The surface this binder covered on its target, an archaeal DUF1887 family protein, ran from loops bearing a methionine and a phenylalanine, across the start of a helix and neighboring strands, to a helix near the end of the chain. The binder, a 76-residue minibinder, laid two helices across it.

Target sequence: MNEKCDNIQFLIVGMSQDHIFKIINHFQPLKLYLISSFEMKESTNALKDQINALNIMTQIIWINPFKEDSLQQITSEIIWRAKKEIIEHPNIKLYVGFTGGTNLMAIAAGYSAMILNAEGHYVLKDKDEILIFKPNQIISSLQNNV

Starting binder: SKKKKKLEELLELFELFIKAAEESLKKFQDFFERKEKKDGKGKFTEEEKKELNAIEKKDDASGEYFFIRFNEILNS

Modelled complex:
């Protein structure tokens, strides 16, 4: 069991939800933001109730991933909430997940992670493994030419 | 140089990912357009759930490939 580290997770909800519980077990977050579409309303609300029963604060960010400006909407929704959390909890660790939902949602999550200097993660399906993506490592790989 | 080749690999990988994401987005949009024409805001039938899950699984497969390769290239 990892030592508790106060962290807030922005996670994507789709048809599959297994990755969310793997993230909960691995990171033991203080709070979750569930990014979901209204088409998934019933299952997302049930998921929120399950997570609340674990004494983890949970809020749902409702987005429309199929509109022309959905990338902007999703990115904006993540960023303004993350900035509010940083103000209220200056030393909180932010994570943004890329697993679940649509790949457009993953792109928006990636933009958000880079803008926020937040660590991203991807949960591998067939392995008990979580890939970590650090903004500084990504930037270093692209900027520091020999 | 190795850094120039790494950047070229990343750009190619991102191009493949974006193309696959656009293809999947069109399938999602088509599915929801057909659903709205059929019965508006009715609940999903089991057949509709199966179709939506199949679209999502294909999208997930391309996403997983992308993130595995992205991680490999970053650490090469």
């Amino acid at each position: 069991m990892n030592e508790k580290c106060d962290n807030i997770q922005f996670l994507i909800v789709g048809m599959s939800q297994d990755h969310i519980f793997k993230i909960i077990n691995h990171f033991q977050p203080l709070k979750l933001y569930l990014i979901s579409s209204f088409e998934m309303k019933e299952s997302t609300n049930a998921l929120k109730d399950q997570i609340n029963a674990l004494n983890i604060m949970t809020q749902i960010i409702w987005i429309n991933p199929f509109k022309e400006d959905s990338l902007q909407q999703i990115t904006s929704e993540i960023i303004w909430r993350a900035k509010k959390e940083i103000i209220e909890h200056p030393n909180i660790k932010l994570y943004v997940g890329f697993t679940g939902g649509t790949n457009l949602m993953a792109i928006a999550a990636g933009y958000s992670a880079m803008i926020l200097n937040a660590e991203g993660h991807y949960v591998l399906k067939d392995k008990d493994e979580i890939l970590i993506f650090k903004p500084n490592q990504i930037i270093s790989s692209l900027q520091n030419n020999v | 140089s190795k850094k120039k080749k790494k950047l070229e690999e990343l750009l190619e990988l991102f191009e493949l990912f974006i193309k696959a994401a656009e293809e999947s987005l069109k399938k999602f949009q088509d599915f929801f357009e057909r659903k709205e024409k059929k019965d508006g805001k009715g609940k999903f039938t089991e057949e509709e759930k199966k179709e939506l899950n199949a679209i999502e699984k294909k999208d997930d497969a391309s996403g997983e490939y992308f993130f595995i390769r992205f991680n490999e290239i970053l650490n090469s």

All structures and binding outcomes here were computed, and none was measured. Each round mutated the current lead, the best binder up to that point.

## Round 1: F17R and E64M

Binder F17 rested against target N103 and I107, while E64 contacted target Y122, L124 and K125. The F17R/E64M variant was predicted to be strongly affinity-lowering. R17 hydrogen-bonded to N103 and still touched I107, but M64 kept only Y122. Either a charge beside I107 or the lost hydrogen bond to the K125 backbone could have been costly.

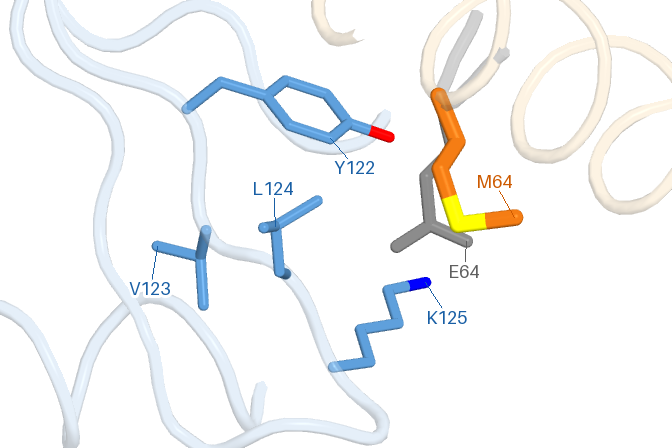
E64M with target Y122, V123, L124 and K125, showing the old side chain in gray, the new in orange and target residues in blue. Dashes in these pictures mark polar contacts in a single prediction; some don't hold up in repeat predictions, and the text doesn't count them.

## Round 2: F32N, D59S and N75P

Binder F32 lay against target E39 and F66, D59 hydrogen-bonded to target N103, and N75 to target Q137. Together, the mutations gave a far looser predicted binder. The model could not place it reliably, so contacts offered no explanation.

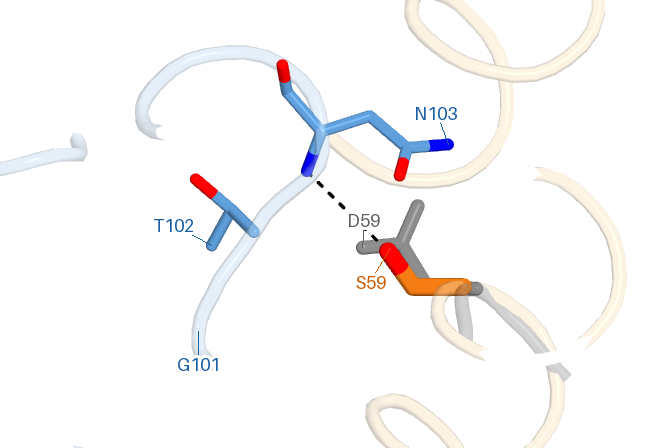
D59S with target G101, T102 and N103.

## Round 3: F32Y and L52D

Binder F32 touched target E39 and F66, and L52 leaned on target M15. Given these mutations, predicted binding dropped. Y32 kept both partners, but D52 only grazed M15. A short, charged side chain probably suited methionine poorly, though the tyrosine may also have contributed.

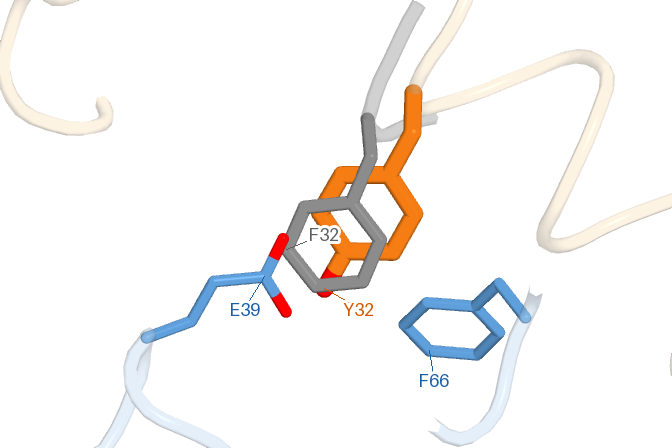
F32Y beside target E39 and F66.

## Round 4: K3N, L52E and N53Y

Binder K3 brushed target N144 and N145, L52 sat against target M15, and N53 skimmed it. The variant was modelled as engaging the target less strongly than the current lead. N3 gained a hydrogen bond to the N144 backbone, but neither E52 nor Y53 held a contact. Uncovering M15 was again a plausible cost.

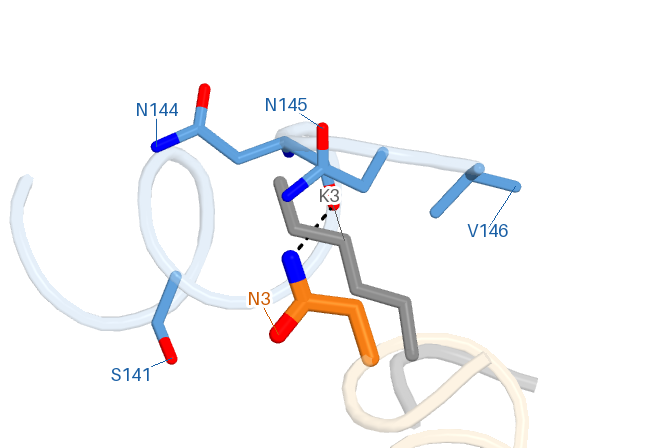
K3N near target S141, N144, N145 and V146.

## Round 5: F28H and N71V

Binder F28 touched target F66 and T102, and N71 touched target L131 and F133. With both mutations in place, the binder was expected to bind about the same, and neither was kept. H28 retained both partners, suggesting that another flat ring could serve, while V71 reached only F133.

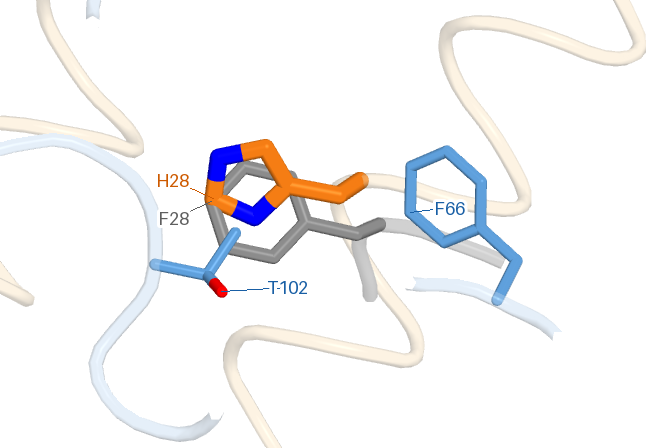
F28H with target F66 and T102.

## Round 6: Q29K

Binder Q29 hydrogen-bonded to the backbone of target F66. Calculations indicated that Q29K favored complex formation, and it joined the current lead. K29 packed against F66 instead, while binder A21 and K49 picked up target N103 and M15, respectively. Lysine's long hydrocarbon stem may have suited the aromatic ring.

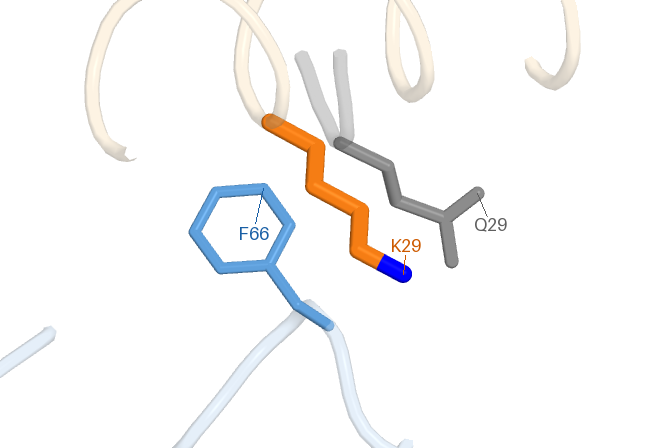
Q29K beside target F66.

## Round 7: L7K and F70L

Binder L7 had no lasting target contact, and F70 rested on target F133. The pair was predicted to be affinity-preserving and was set aside. K7 reached target L142 and N144, and L70 still met F133, as another hydrophobic side chain might. Opposing effects could also have cancelled.

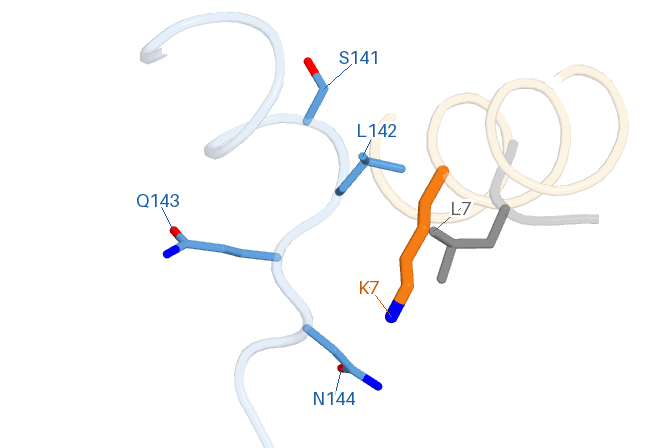
L7K near target S141, L142, Q143 and N144.

## Round 8: F17S, K29V and N71W

Binder F17 touched target N103 and I107, K29 touched target F66, and N71 touched target L131 and F133. The result was a much looser predicted binder than the current lead. V29 and W71 kept their partners, and W71 added a hydrogen bond to the backbone of target I132, but S17 scarcely reached I107. The missing ring was a likely cause, though not an isolated one.

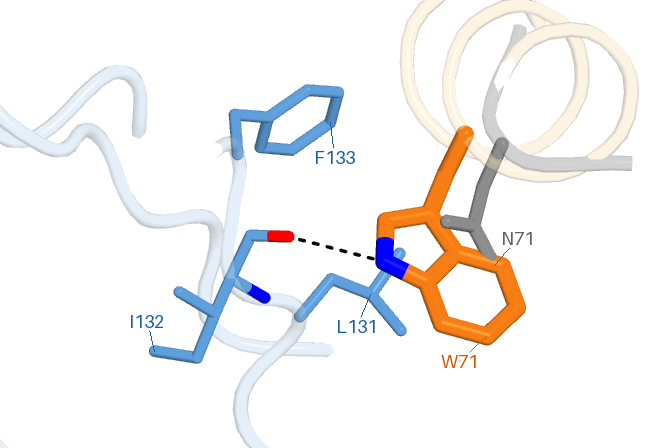
N71W with target L131, I132 and F133.

## Round 9: F32Y

Binder F32, against target E39 and F66, was now mutated alone. With F32Y, computed binding fell. Y32 kept both neighbors, but binder K49 lost target M15 and binder E56 lost target G14 and S16. The added hydroxyl may have shifted how this lead sat on that loop.

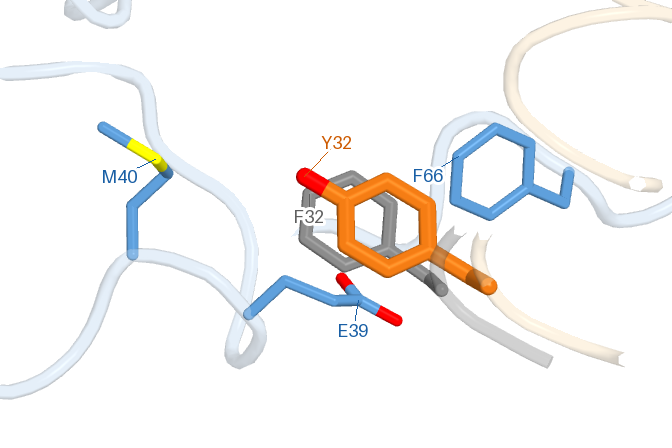
F32Y with target E39, M40 and F66.

## Round 10: F44M and E56I

F44, in the binder's loop, grazed target E39. Binder E56 lay against target G14 and M15 and hydrogen-bonded to the M15 and S16 backbone. The variant was predicted to engage the target less strongly. M44 made no stable contact, and I56 kept only packing with M15. A branched, nonpolar residue may have fitted poorly beside polar backbone groups.

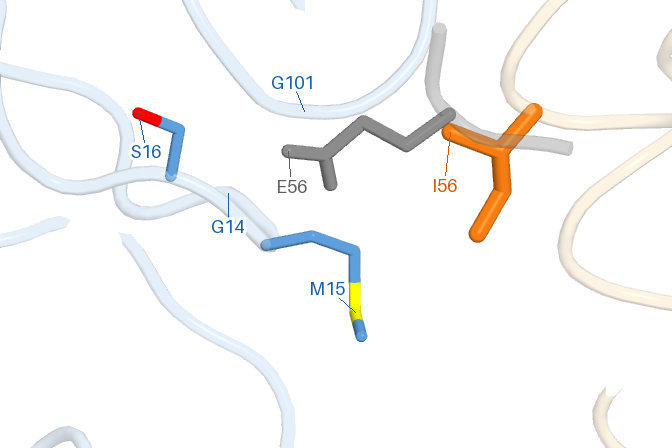
E56I with target G14, M15, S16 and G101.

## Round 11: K3N, K29E and G63H

Binder K3 touched target N145, K29 touched target F66, and G63 just reached target N103 and Y122. With these mutations, the binder was expected to bind far worse. N3 kept N145, E29 nearly lost F66, and H63 contacted target T102, N103, A106 and Y122. Despite new hydrogen bonds, histidine may have crowded a close approach, and the weakened F66 contact may have added to the cost.

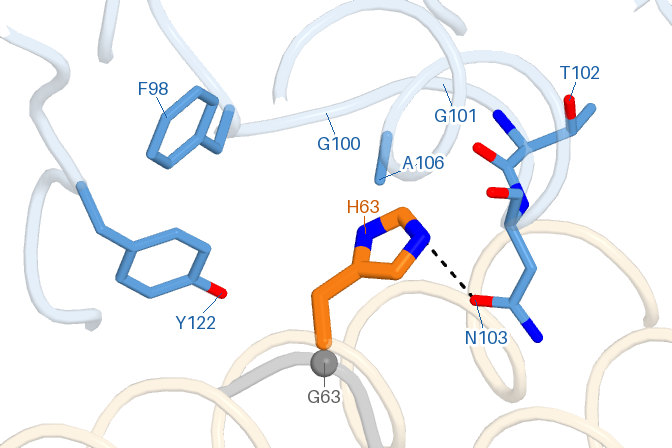
G63H among target F98, G100, G101, T102, N103, A106 and Y122.

## Round 12: A21N

Binder A21 sat against target N103. Calculations indicated that A21N strongly disfavored complex formation. No dependable bound arrangement emerged, so it was only an inference that the larger, polar asparagine did not fit.

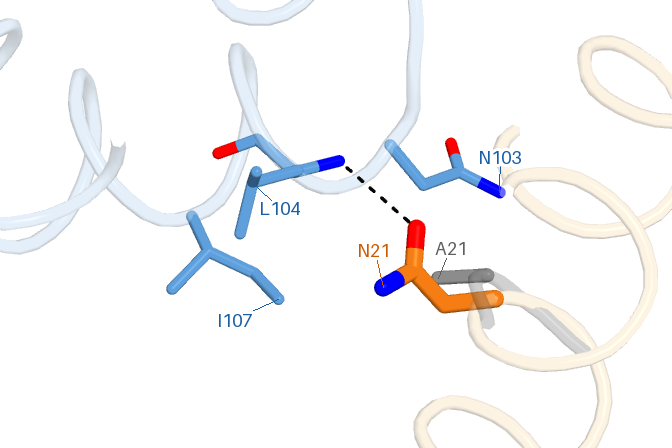
A21N near target N103, L104 and I107.

## Round 13: K6M, L25Y and F70H

Binder K6 hydrogen-bonded to target S141 and touched N145, L25 lay on target F66 and L104, and F70 on target F133. The variant was predicted to be affinity-lowering. M6 hardly reached S141, Y25 kept both partners, and H70 touched F133 and target I138. The lost hydrogen bond, extra bulk at 25 or polarity at 70 could each have been responsible.

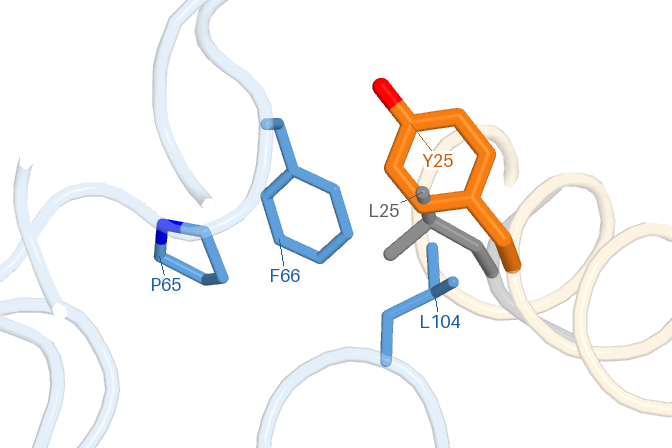
L25Y with target P65, F66 and L104.

## Round 14: N71D

Binder N71 rested on target L131 and F133. N71D gave a predicted binder about as tight as the current lead, which stayed unchanged. The similarly sized D71 kept both contacts, suggesting that charge mattered little here.

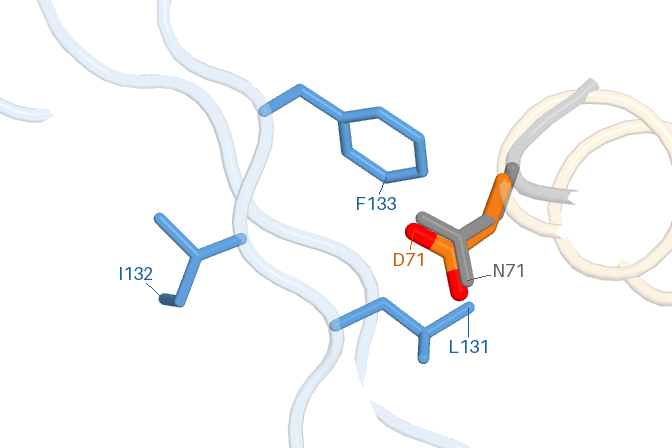
N71D with target L131, I132 and F133.

## Round 15: F67L

Binder F67 nestled among target F98, A106, Y122 and F133. Given F67L, modelled binding dropped sharply. L67 no longer reached A106, and binder E64 lost its backbone-mediated hydrogen bonds with target Y122 and K125. This largely aromatic pocket probably needed the full ring to fill it and seat the helix.

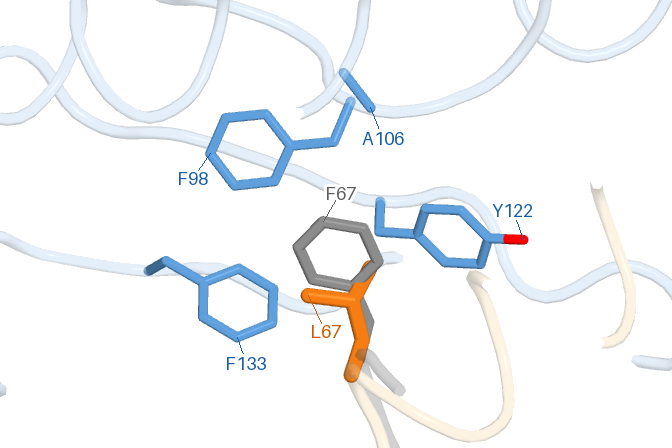
F67L among target F98, A106, Y122 and F133.

## Round 16: L25N, E56D and N71D

Binder L25 touched target F66 and L104, E56 held the target's G14–S16 loop, and N71 touched target L131 and F133. The variant was predicted to engage the target more strongly and became the current lead. N25 kept its packing and added a hydrogen bond to the backbone of target P65. D56 retained only M15 packing, D71 kept its partners, and binder D60 formed a salt bridge with target K125. Since N71D alone had been neutral, the gain probably came from position 25, 56 or both.

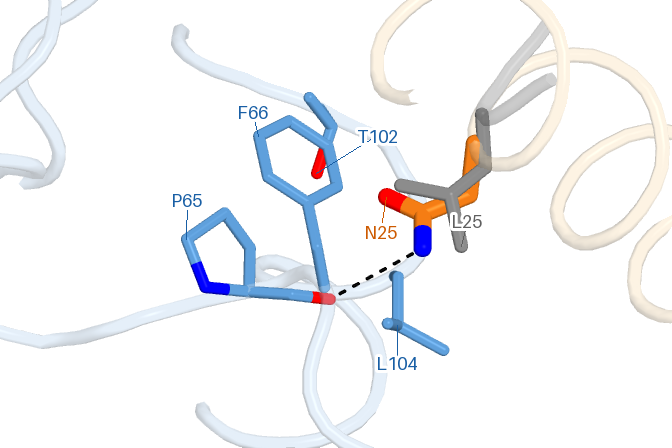
L25N with target P65, F66, T102 and L104.

## Round 17: L7K and S62E

Binder L7 lacked a steady partner, and S62 brushed target N103. With both mutations, the binder was expected to bind better, and both were carried forward. K7 lay against target L142, and binder L74 and N75 hydrogen-bonded to target Q137, perhaps settling this end of the interface. E62 still only brushed N103, so its contacts did not explain why this pair outdid L7K with F70L.

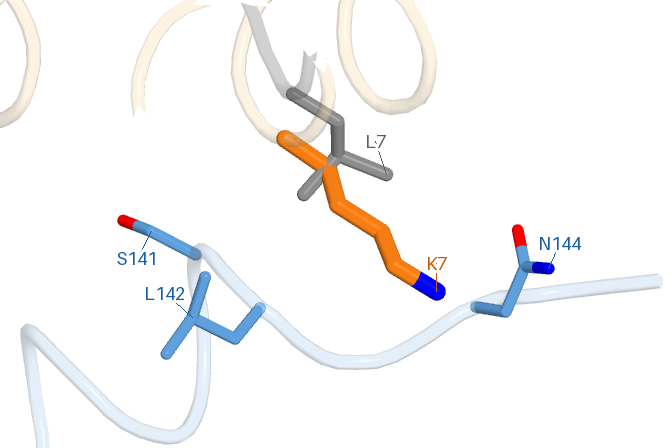
L7K near target S141, L142 and N144.

## Round 18: F32Y and F44L

Binder F32 touched target E39 and F66, while F44 had no regular partner. The variant was predicted to be affinity-preserving and was not adopted. Y32 kept both contacts and L44 gained none. Tyrosine's earlier cost apparently depended on the surrounding sequence.

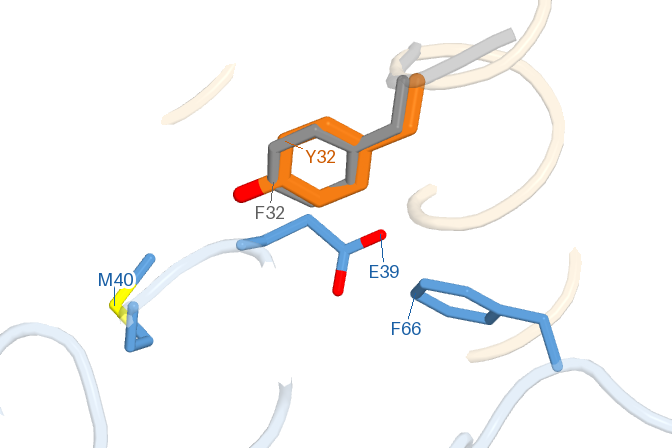
F32Y beside target E39, M40 and F66.

## Round 19: K50A

K50, on the binder's second helix, made no persistent target contact. K50A gave a predicted binder about as tight as the current lead and was not kept. A50 also stayed clear of the target, which probably explained the indifference.

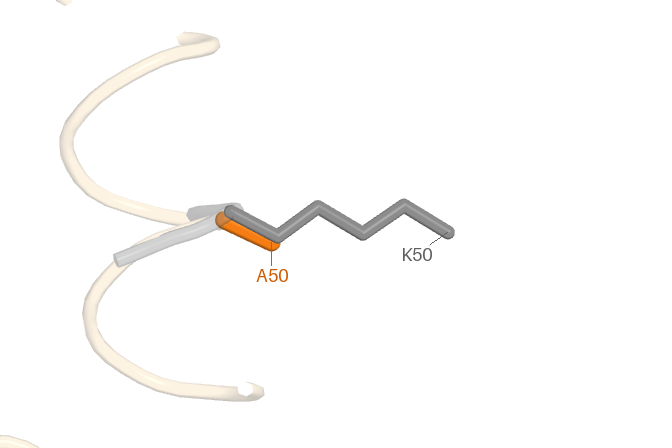
K50A, with no target residue close enough to draw.

## What the predictions favored

The best design came from round 17 and carried L7K, L25N, Q29K, E56D, S62E and N71D. It had a confidently modelled interface and was predicted to bind far better than the start.

Final binder: SKKKKKKEELLELFELFIKAAEESNKKFKDFFERKEKKDGKGKFTEEEKKELNAIDKKDDAEGEYFFIRFDEILNS

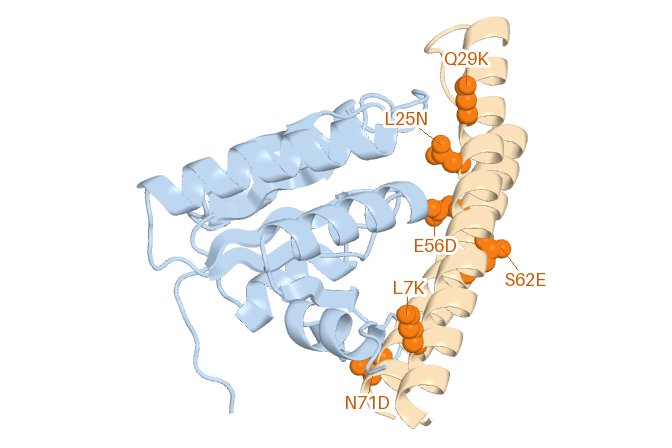
The final complex, with the target in pale blue, the binder in pale orange and side chains that differ from the start as orange spheres.

At the center, the predictions favored an aromatic ring at binder position 67, filling the pocket of target F98, A106, Y122 and F133, and a small residue at 21 against target N103. Single mutations supported both. Combined mutations suggested, less directly, keeping binder F17 against target I107, glycine at 63, and the hydrogen bonds of binder D59 and E64.

Around target F66, they favored lysine at binder position 29 and rings at 28 and 32, with phenylalanine the safer choice at 32. Asparagine at 25 offered both packing and a hydrogen bond. Beside target M15, the better designs had leucine at 52 and an acidic residue at 56. Binder K7 and E62 helped as a pair, while positions 50 and 71 tolerated change.

The predictions argued most directly against leucine at 67 and asparagine at 21. More tentatively, they argued against acids at 29 or 52, polar replacements at 17, and bulk at 63, even when it brought new contacts.